Changing a minibinder against hydroxyquinol 1,2-dioxygenase

The target is hydroxyquinol 1,2-dioxygenase from Paraburkholderia.

Target sequence: MTDTAFHTIFGSLESYHKGEIEITSGSARHYAFSNIFEVASQSTPYEKVVVGKNLEYVIEVLRTEGRSAWFACAHDEFAILMDGEVQIDFIKLDTPPAAGQGTIHAGEAPAGRAMGHVVLRKGHQAMLPAGCAYRFSARQAGVAIVQTMLGELSVQKWADVCLH

Starting minibinder: DKDDDDFHFSLTTDDPKIIDQAIFATEFLAVQLGMRVTANIQTPKGEIKVIAEVKDGKLDLKIYKN

Modelled complex:
């Protein structure tokens, strides 16, 4: 709305509502939280909180603390570690998730072939391949983002606070 | 550089949808962090370099292909 709003959560988004990109093209449905670290700190571990949205595509923030549930998805996703260090373990699933479900919980003991792991530090990324279950493990609390499609595990906190 | 507000990430992909989403993430992070964000995307056709930064209240996006 005004230039002074740019120093807060949504100031930059309002100042250039019309541009070449969808993230900041003006409506509340394309907004993003301005501080992903604050969102992560106020969330439960591995709660997948939407912090950016472009139609059905979302960027979710996760506080990486302890071990997550196993997740899986029928399309590729990617993660970027924003703070800390996290290990991601992979299982090639015998039965991949059905298309169109978004990210799901893959259960406590996903049936499949172990595919090893990666360790991410700040700025590192990992592809999270379609048809694989993945699980995060962190000794120290950190912050990751995951780019994916909106699904049942996606938490949209702005919908609970700001009706637009 | 510890005085540099830049954030960098990289990824390797041959999927155009993932490339588009990486560009989106670059823009998103620039707005979220209030700093310049650089992504290096390695593809079979070469590197794509994306630089996003908010300048004068407007998102500035530059994409370089080699």
């Amino acid at each position: 709305m005004t230039d002074t709003a740019f120093h807060t959560i949504f100031g930059s988004l309002e100042s250039y509502h019309k541009g070449e990109i969808e993230i900041t093209s003006g409506s509340a449905r394309h907004y993003a939280f301005s501080n992903i670290f604050e969102v992560a700190s106020q969330s439960t571990p591995y709660e997948k909180v939407v912090v950016g949205k472009n139609l059905e595509y979302v960027i979710e923030v996760l506080r990486t603390e302890g071990r997550s549930a196993w997740f899986a998805c029928a399309h590729d996703e990617f993660a970027i570690l924003m703070d800390g260090e996290v290990q991601i373990d992979f299982i090639k699933l015998d039965t991949p998730p059905a298309a169109g479900q978004g990210t799901i919980h893959a259960g406590e003991a996903p049936a499949g072939r172990a595919m090893g792991h990666v360790v991410l530090r700040k700025g590192h990324q990992a592809m999270l391949p379609a048809g694989c279950a993945y699980r995060f493990s962190a000794r120290q609390a950190g912050v990751a983002i995951v780019q994916t499609m909106l699904g049942e595990l996606s938490v949209q906190k702005w919908a609970d606070v700001c009706l637009h | 550089d510890k005085d540099d507000d830049d954030f960098h990430f990289s990824l390797t992909t041959d999927d155009p949808k993932i490339i588009d989403q990486a560009i989106f993430a670059t823009e998103f992070l620039a707005v979220q962090l209030g700093m310049r964000v650089t992504a290096n995307i390695q593809t079979p056709k070469g590197e794509i370099k994306v630089i996003a930064e908010v300048k004068d209240g407007k998102l500035d996006l530059k994409i370089y292909k080699n």

Every structure and binding outcome here is a computed prediction, not a measurement.

Q: How do the binder changes F9L and F28M affect the modelled bound state?

A: They destabilise it greatly, and the starting design remains the incumbent. F9, on the binder's first strand, rests against the target's I80, while F28, on its helix, meets the target's A32, I36, V51, G52 and I59. The variant has no reliable placement. Both replacements stay hydrophobic but give up a flat ring, and either loss could be responsible.

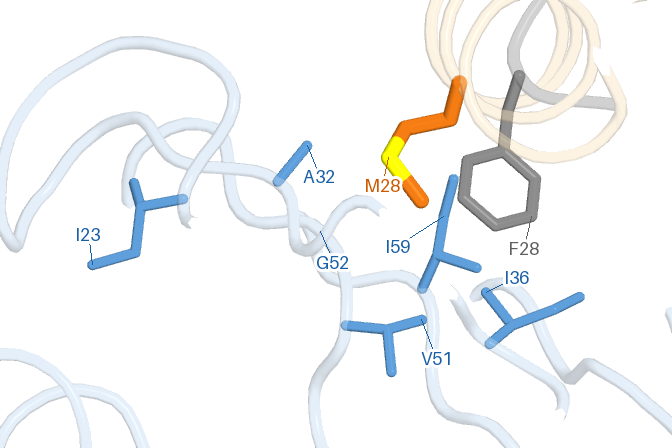
F28M beside the target's I36, V51, G52 and I59, with the old side chain gray, the new one orange and target residues blue. Dashes in these pictures mark polar contacts in a single prediction; the description keeps to bonds found in a majority of the models.

Q: Do F24D and K58Q improve predicted recognition of the target?

A: No, recognition worsens sharply. The binder's helical F24 lies across the target's G52, K53, N54 and I59, whereas its K58, on the fourth strand, has no lasting contact. No convincing complex forms. A short, charged aspartate covering that surface poorly is the likelier cause, though the changes are not separated.

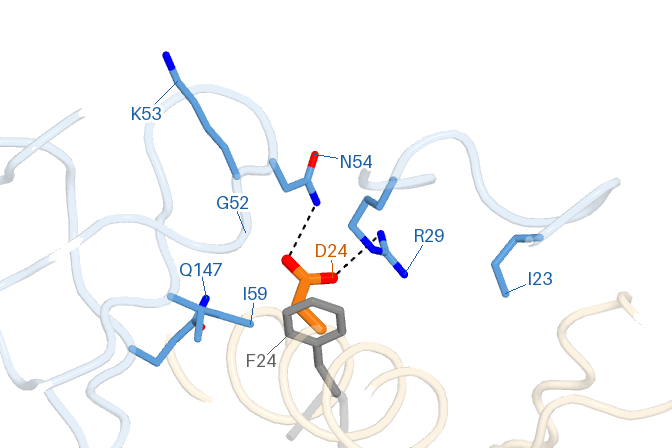
F24D with the target's G52, K53, N54 and I59.

Q: Are F24M and L61A predicted to improve binding, or are they a liability?

A: They are a serious liability, leaving the binding mode uncertain. Methionine keeps binder position 24 hydrophobic but offers the target's G52 to N54 stretch no ring. The binder's L61, on the fourth strand, makes no steady contact with the target, although trimming it could weaken the binder's own fold.

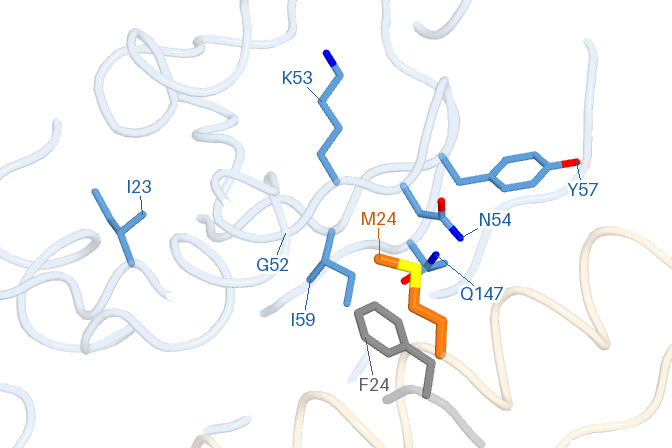
F24M with the target's G52, K53, N54 and I59.

Q: Is the F9W, S10A and Q32N variant predicted to be affinity-enhancing, affinity-reducing or neutral?

A: Affinity-enhancing, and it becomes the incumbent with all three changes. Where the binder's F9 reached only I80, W9 spans the target's F78, I80 and Q125, plausibly because a larger ring covers more of these strands. Next door, the binder's S10 had a backbone hydrogen bond to the target's Q125, which A10 only grazes.

On the binder's helix, Q32 hydrogen bonds to the target backbone at F33, N35 and I36; the shorter N32 does so at S34 and I36. Both amides suit exposed backbone. No single change can claim the gain.

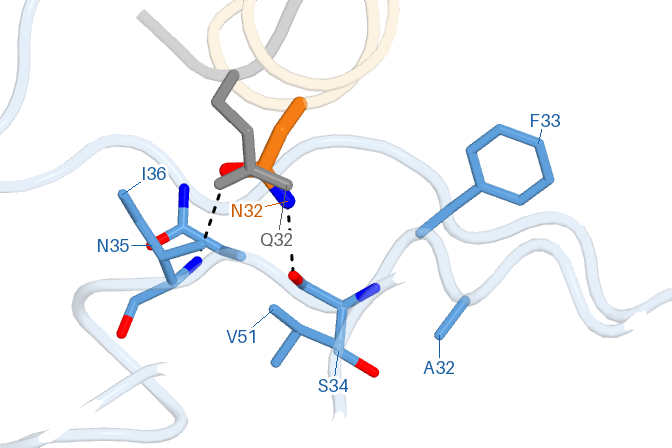
Q32N with the target's F33, S34, N35 and I36.

Q: Do F7L and L11A give better predicted affinity than the incumbent has?

A: No, far poorer. Both sit on the binder's first strand, with F7 against the target's I80, M82 and G123, and L11 against its Q125. The variant cannot be placed with confidence. Shrinking both side chains probably leaves the strand too little hydrophobic surface to hold on with.

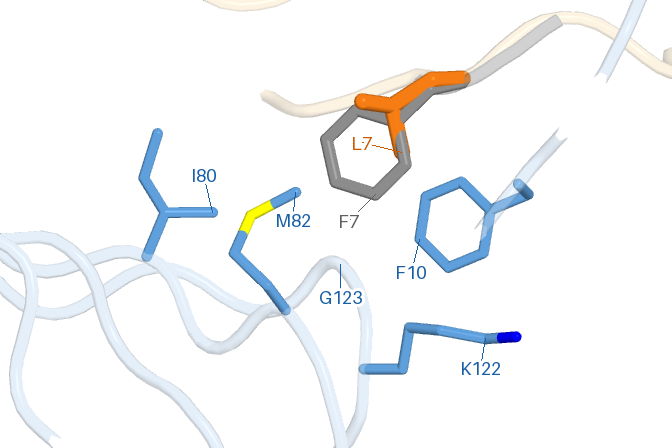
F7L, overlaid on the earlier design's pose, with the target's I80, M82, K122 and G123.

Q: What does F28W do to the modelled bound state?

A: It destabilises it severely. The binder's F28 sits among the target's I36, V51, G52 and I59, and with tryptophan there is no dependable pose. As this is the only change, being aromatic is evidently not enough. The site seems to suit the size and shape of a phenyl ring.

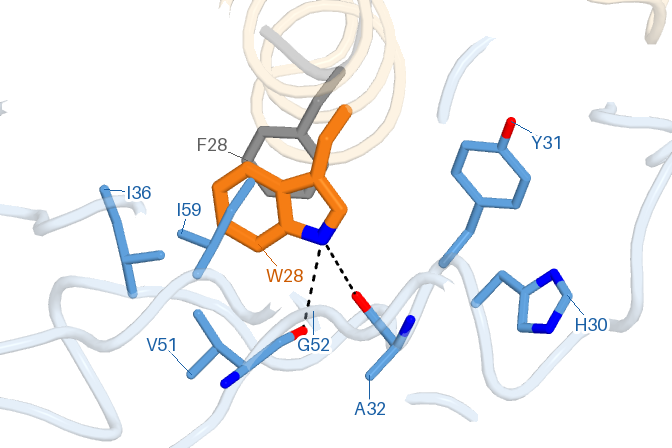
F28W with the target's I36, V51, G52 and I59.

Q: Do I18Y and F28Y confer improved recognition in the prediction?

A: No, recognition is much worse, with no well-defined complex. I18, early in the binder's helix, touches the target's D76, F78 and M127, and tyrosine there adds considerable bulk. At binder position 28, it would bring a hydroxyl into the nonpolar patch around the target's I36 and V51. Either could spoil the fit.

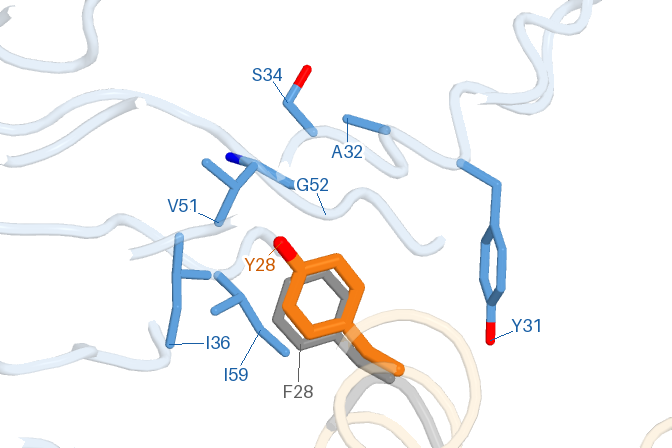
F28Y, overlaid on the earlier design's pose, with the target's I36, V51, G52 and I59.

Q: Is W9Q expected to help binding, or is it a liability?

A: It is a major liability. The binder's W9 covers the target's F78, I80 and Q125, and glutamine alone is enough to leave the pose unresolved. A flexible polar side chain is probably a poor partner for F78 and I80, which have accepted an aromatic neighbour.

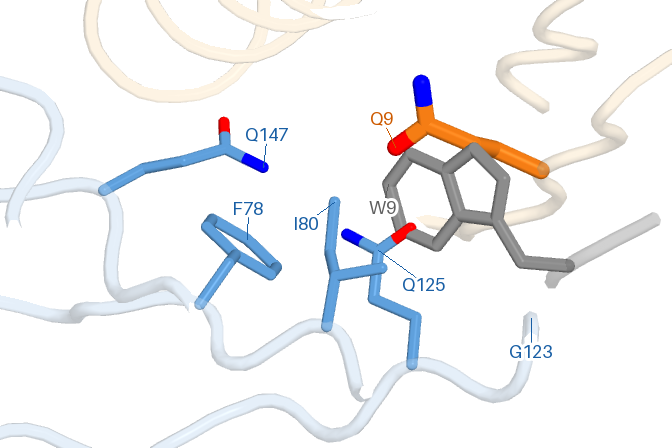
W9Q with the target's F78, I80 and Q125.

Q: Would you class Q21Y as enhancing, reducing or neutral for predicted affinity?

A: Strongly affinity-reducing. Q21, on the binder's helix, fits against the target's Y57 and Q147, while the tyrosine variant finds no trustworthy placement. A slim, flexible amide may fit here where a rigid ring cannot.

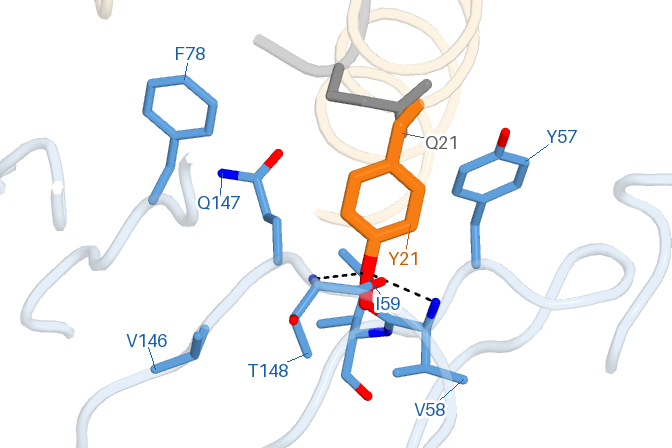
Q21Y with the target's Y57, F78 and Q147.

Q: Do D5S and F28W beat the incumbent on computed affinity?

A: No, they fall far short, and the complex is again ill defined. D5 lies in a binder loop with no persistent target contact. Removing its charge does not rescue F28W, which disturbs the phenyl ring's site by the target's I36 and V51 and is already damaging alone.

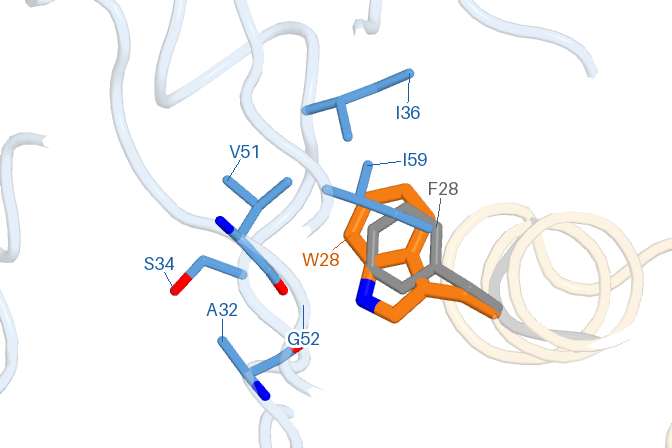
F28W, overlaid on the earlier design's pose, with the target's I36, V51, G52 and I59.

Q: How would you characterise the impact of D5L on the predicted bound state?

A: The bound state is destabilised. Neither aspartate nor leucine at this binder loop position holds a steady contact, and the binder's L11 even gains one with the target's M127. The contacts do not explain the decline.

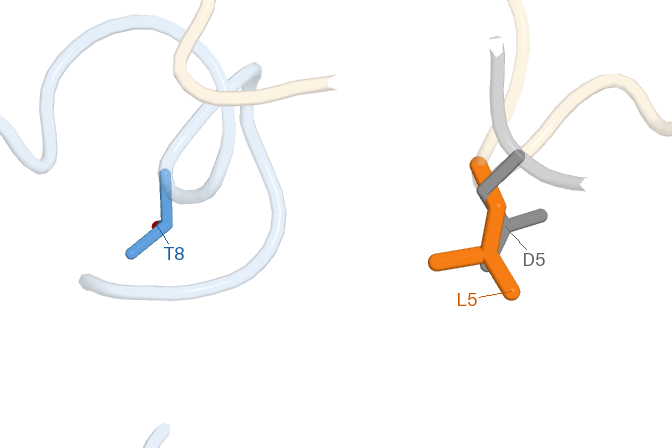
D5L with the target's T8.

Q: Do F24W and N32Q improve modelled recognition of the target?

A: No, recognition is about the same, so neither is kept. The binder's W24 retains the phenylalanine's contacts with the target's G52, K53, N54 and I59 and extends to Y57 and V58. Its Q32 hydrogen bonds to the target backbone at S34 and I36, just as N32 does. The pose shifts, and the binder's Q21 gains a hydrogen bond to the target's Q147. The changes may offset each other, or both may matter little.

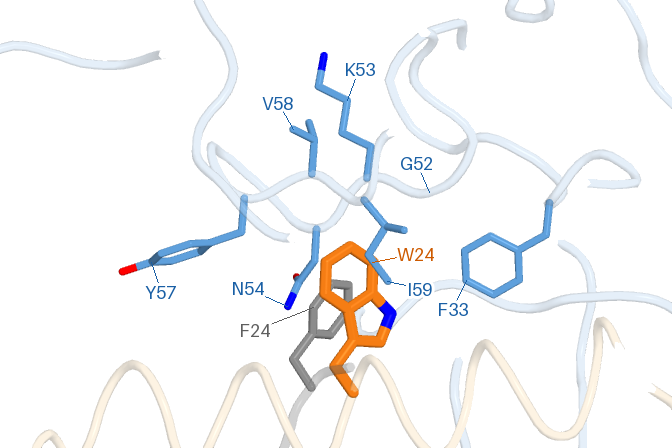
F24W with the target's G52, K53, N54, Y57, V58 and I59.

Q: Does L33W improve predicted binding, or is it a liability?

A: It is a severe liability. In the incumbent, the binder's helical L33 touches F10 in a target loop; with tryptophan, no credible pose emerges. The bulky ring may not fit where leucine does.

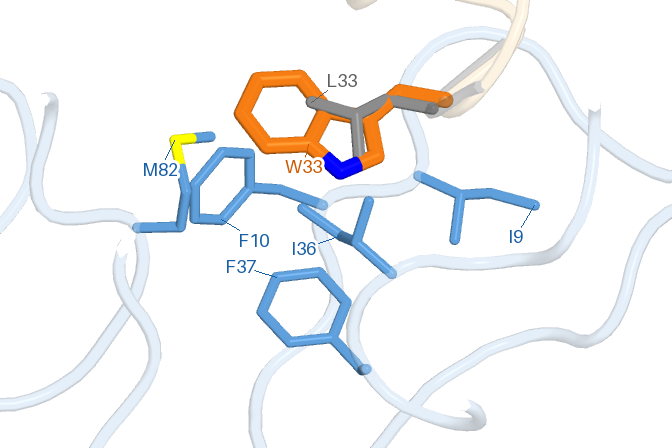
L33W, overlaid on the earlier design's pose, with the target's F10, I36, F37 and M82.

Q: Is the E27I and F28W variant affinity-enhancing, affinity-reducing or neutral in the model?

A: Heavily affinity-reducing, although this time there is a pose to inspect. Position 27 on the binder's helix makes no steady contact before or after, and W28 meets the same target residues as F28: I36, V51, G52 and I59. The binder's L11 gains the target's F78 and M127, its Q21 gains a hydrogen bond to Q147, and its I18 loses M127. These contacts do not account for so large a drop, but every design carrying W28 has fared badly. Touching the same residues need not mean fitting them equally well.

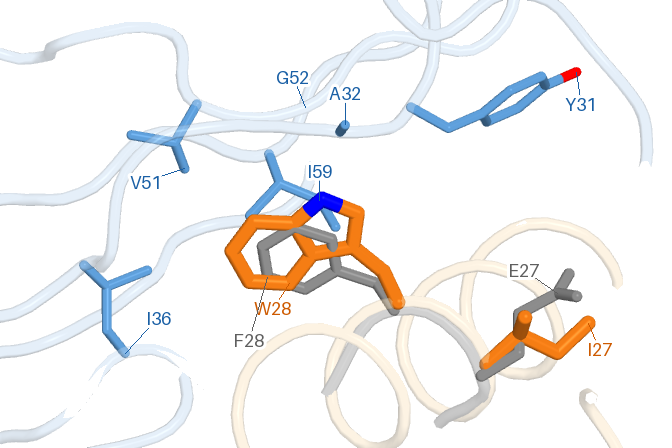
F28W and E27I with the target's I36, V51, G52 and I59.

Q: Do A22R and F24L give better expected affinity than the incumbent has?

A: No, much poorer, and the placement is unreliable. The binder's helical A22 sits against the target's F78, where a long, charged arginine could be hard to accommodate. Leucine at binder position 24 removes the ring lying over the target's G52 to N54. The blame cannot be divided.

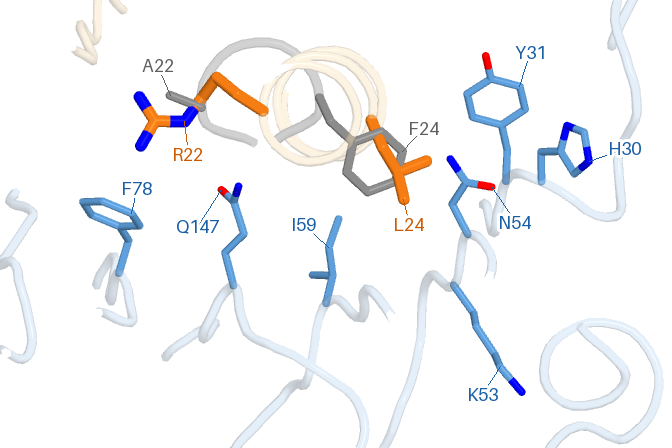
F24L and A22R with the target's K53, N54, I59 and F78.

Q: How do F24W and K49E affect the computed bound state?

A: They stabilise it, and both pass into the new incumbent. The binder's W24 again adds the target's Y57 and V58 to the phenylalanine's contacts. Its Q21 gains the hydrogen bond to the target's Q147, and its F28 reaches the target's Y31. Position 49, on the binder's third strand, has no steady contact as lysine or glutamate.

Broader coverage by W24 is an appealing explanation, but the same change gave no net gain alongside N32Q. Keeping N32, or reversing the charge at 49, may matter too.

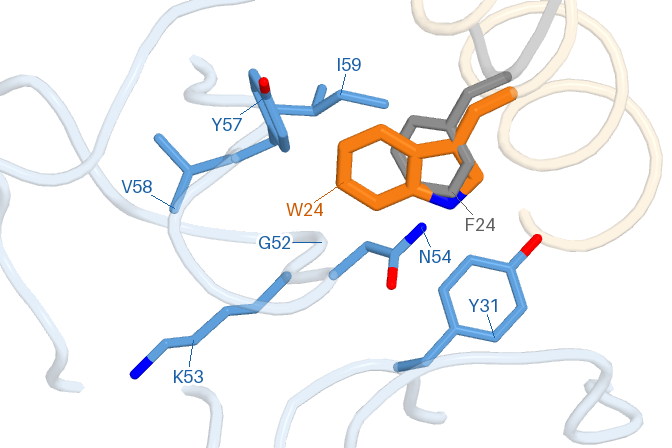
F24W with the target's Y31, G52, K53, N54, Y57, V58 and I59.

Q: Does L11I confer improved predicted recognition?

A: Yes, recognition improves, and this design becomes the incumbent. The binder's L11 touches only the target's Q125, whereas I11 also reaches F78 and M127. Isoleucine branches close to the backbone, which suits a strand and may present its hydrophobic surface better. The pose shifts, with the binder's N32 gaining contact with the target's N35 and its F28 losing Y31. The gain belongs to this one change.

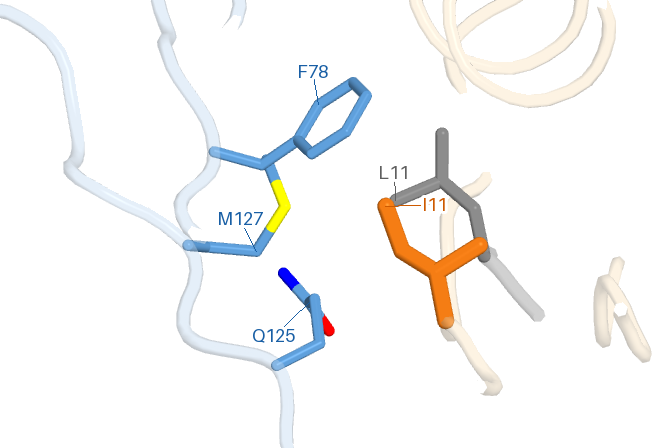
L11I with the target's F78, Q125 and M127.

Q: Is W24M predicted to improve binding, or is it a liability?

A: It is a large liability. The binder's W24 spreads over the target's G52 to N54 and Y57 to I59, and methionine leaves no convincing pose. With nothing else changed, this supports the idea that the surface needs a broad ring, which a flexible hydrophobic chain cannot replace.

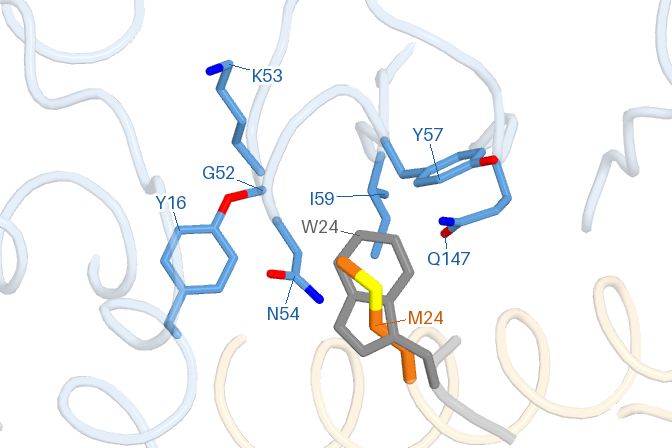
W24M with the target's G52, K53, N54, Y57 and I59.

The best design overall carries F9W, S10A, L11I, F24W, Q32N and K49E. It has a confidently modelled interface and is predicted to bind far better than the starting design.

Final sequence: DKDDDDFHWAITTDDPKIIDQAIWATEFLAVNLGMRVTANIQTPKGEIEVIAEVKDGKLDLKIYKN

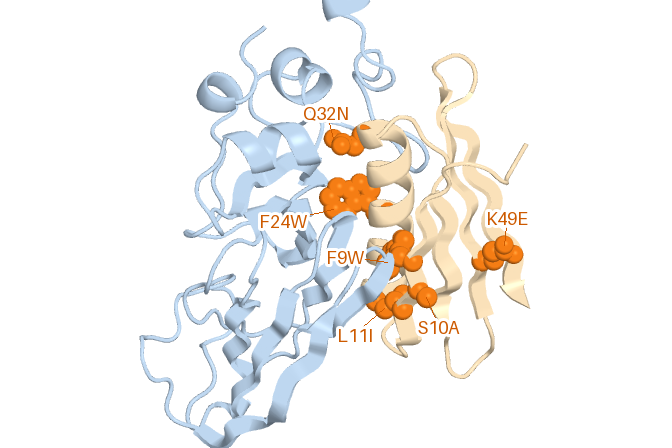
The whole final complex, with the target pale blue, the binder pale orange and side chains that differ from the start as orange spheres.

The predictions favor a binder that covers this target's hydrophobic strand surface with one strand and one helix. On the binder's strand, they favor aromatics at 7 and 9, with F7 by the target's I80 and M82 and W9 across its F78, I80 and Q125. Isoleucine at 11 extends that cover to the target's M127.

On the binder's helix, they favor a broad aromatic at 24, tryptophan in the best design, and phenylalanine at 28 against the target's I36, V51, G52 and I59. Amides suit the polar partners: binder Q21 for the target's Q147, and binder N32 for the backbone at I36. The binder's I18 and A25 against the target's F78, L29 against its M82 and I145, and L33 against its I36 and F37 complete the hydrophobic face.

The clearest things to avoid in the binder are glutamine at 9, methionine at 24, tyrosine at 21, tryptophan at 28 or 33, and leucine at loop position 5, each predicted to weaken binding on its own. Shrinking 7 and 11, or enlarging 18 or 22, also looks risky, though those changes appear only in combinations.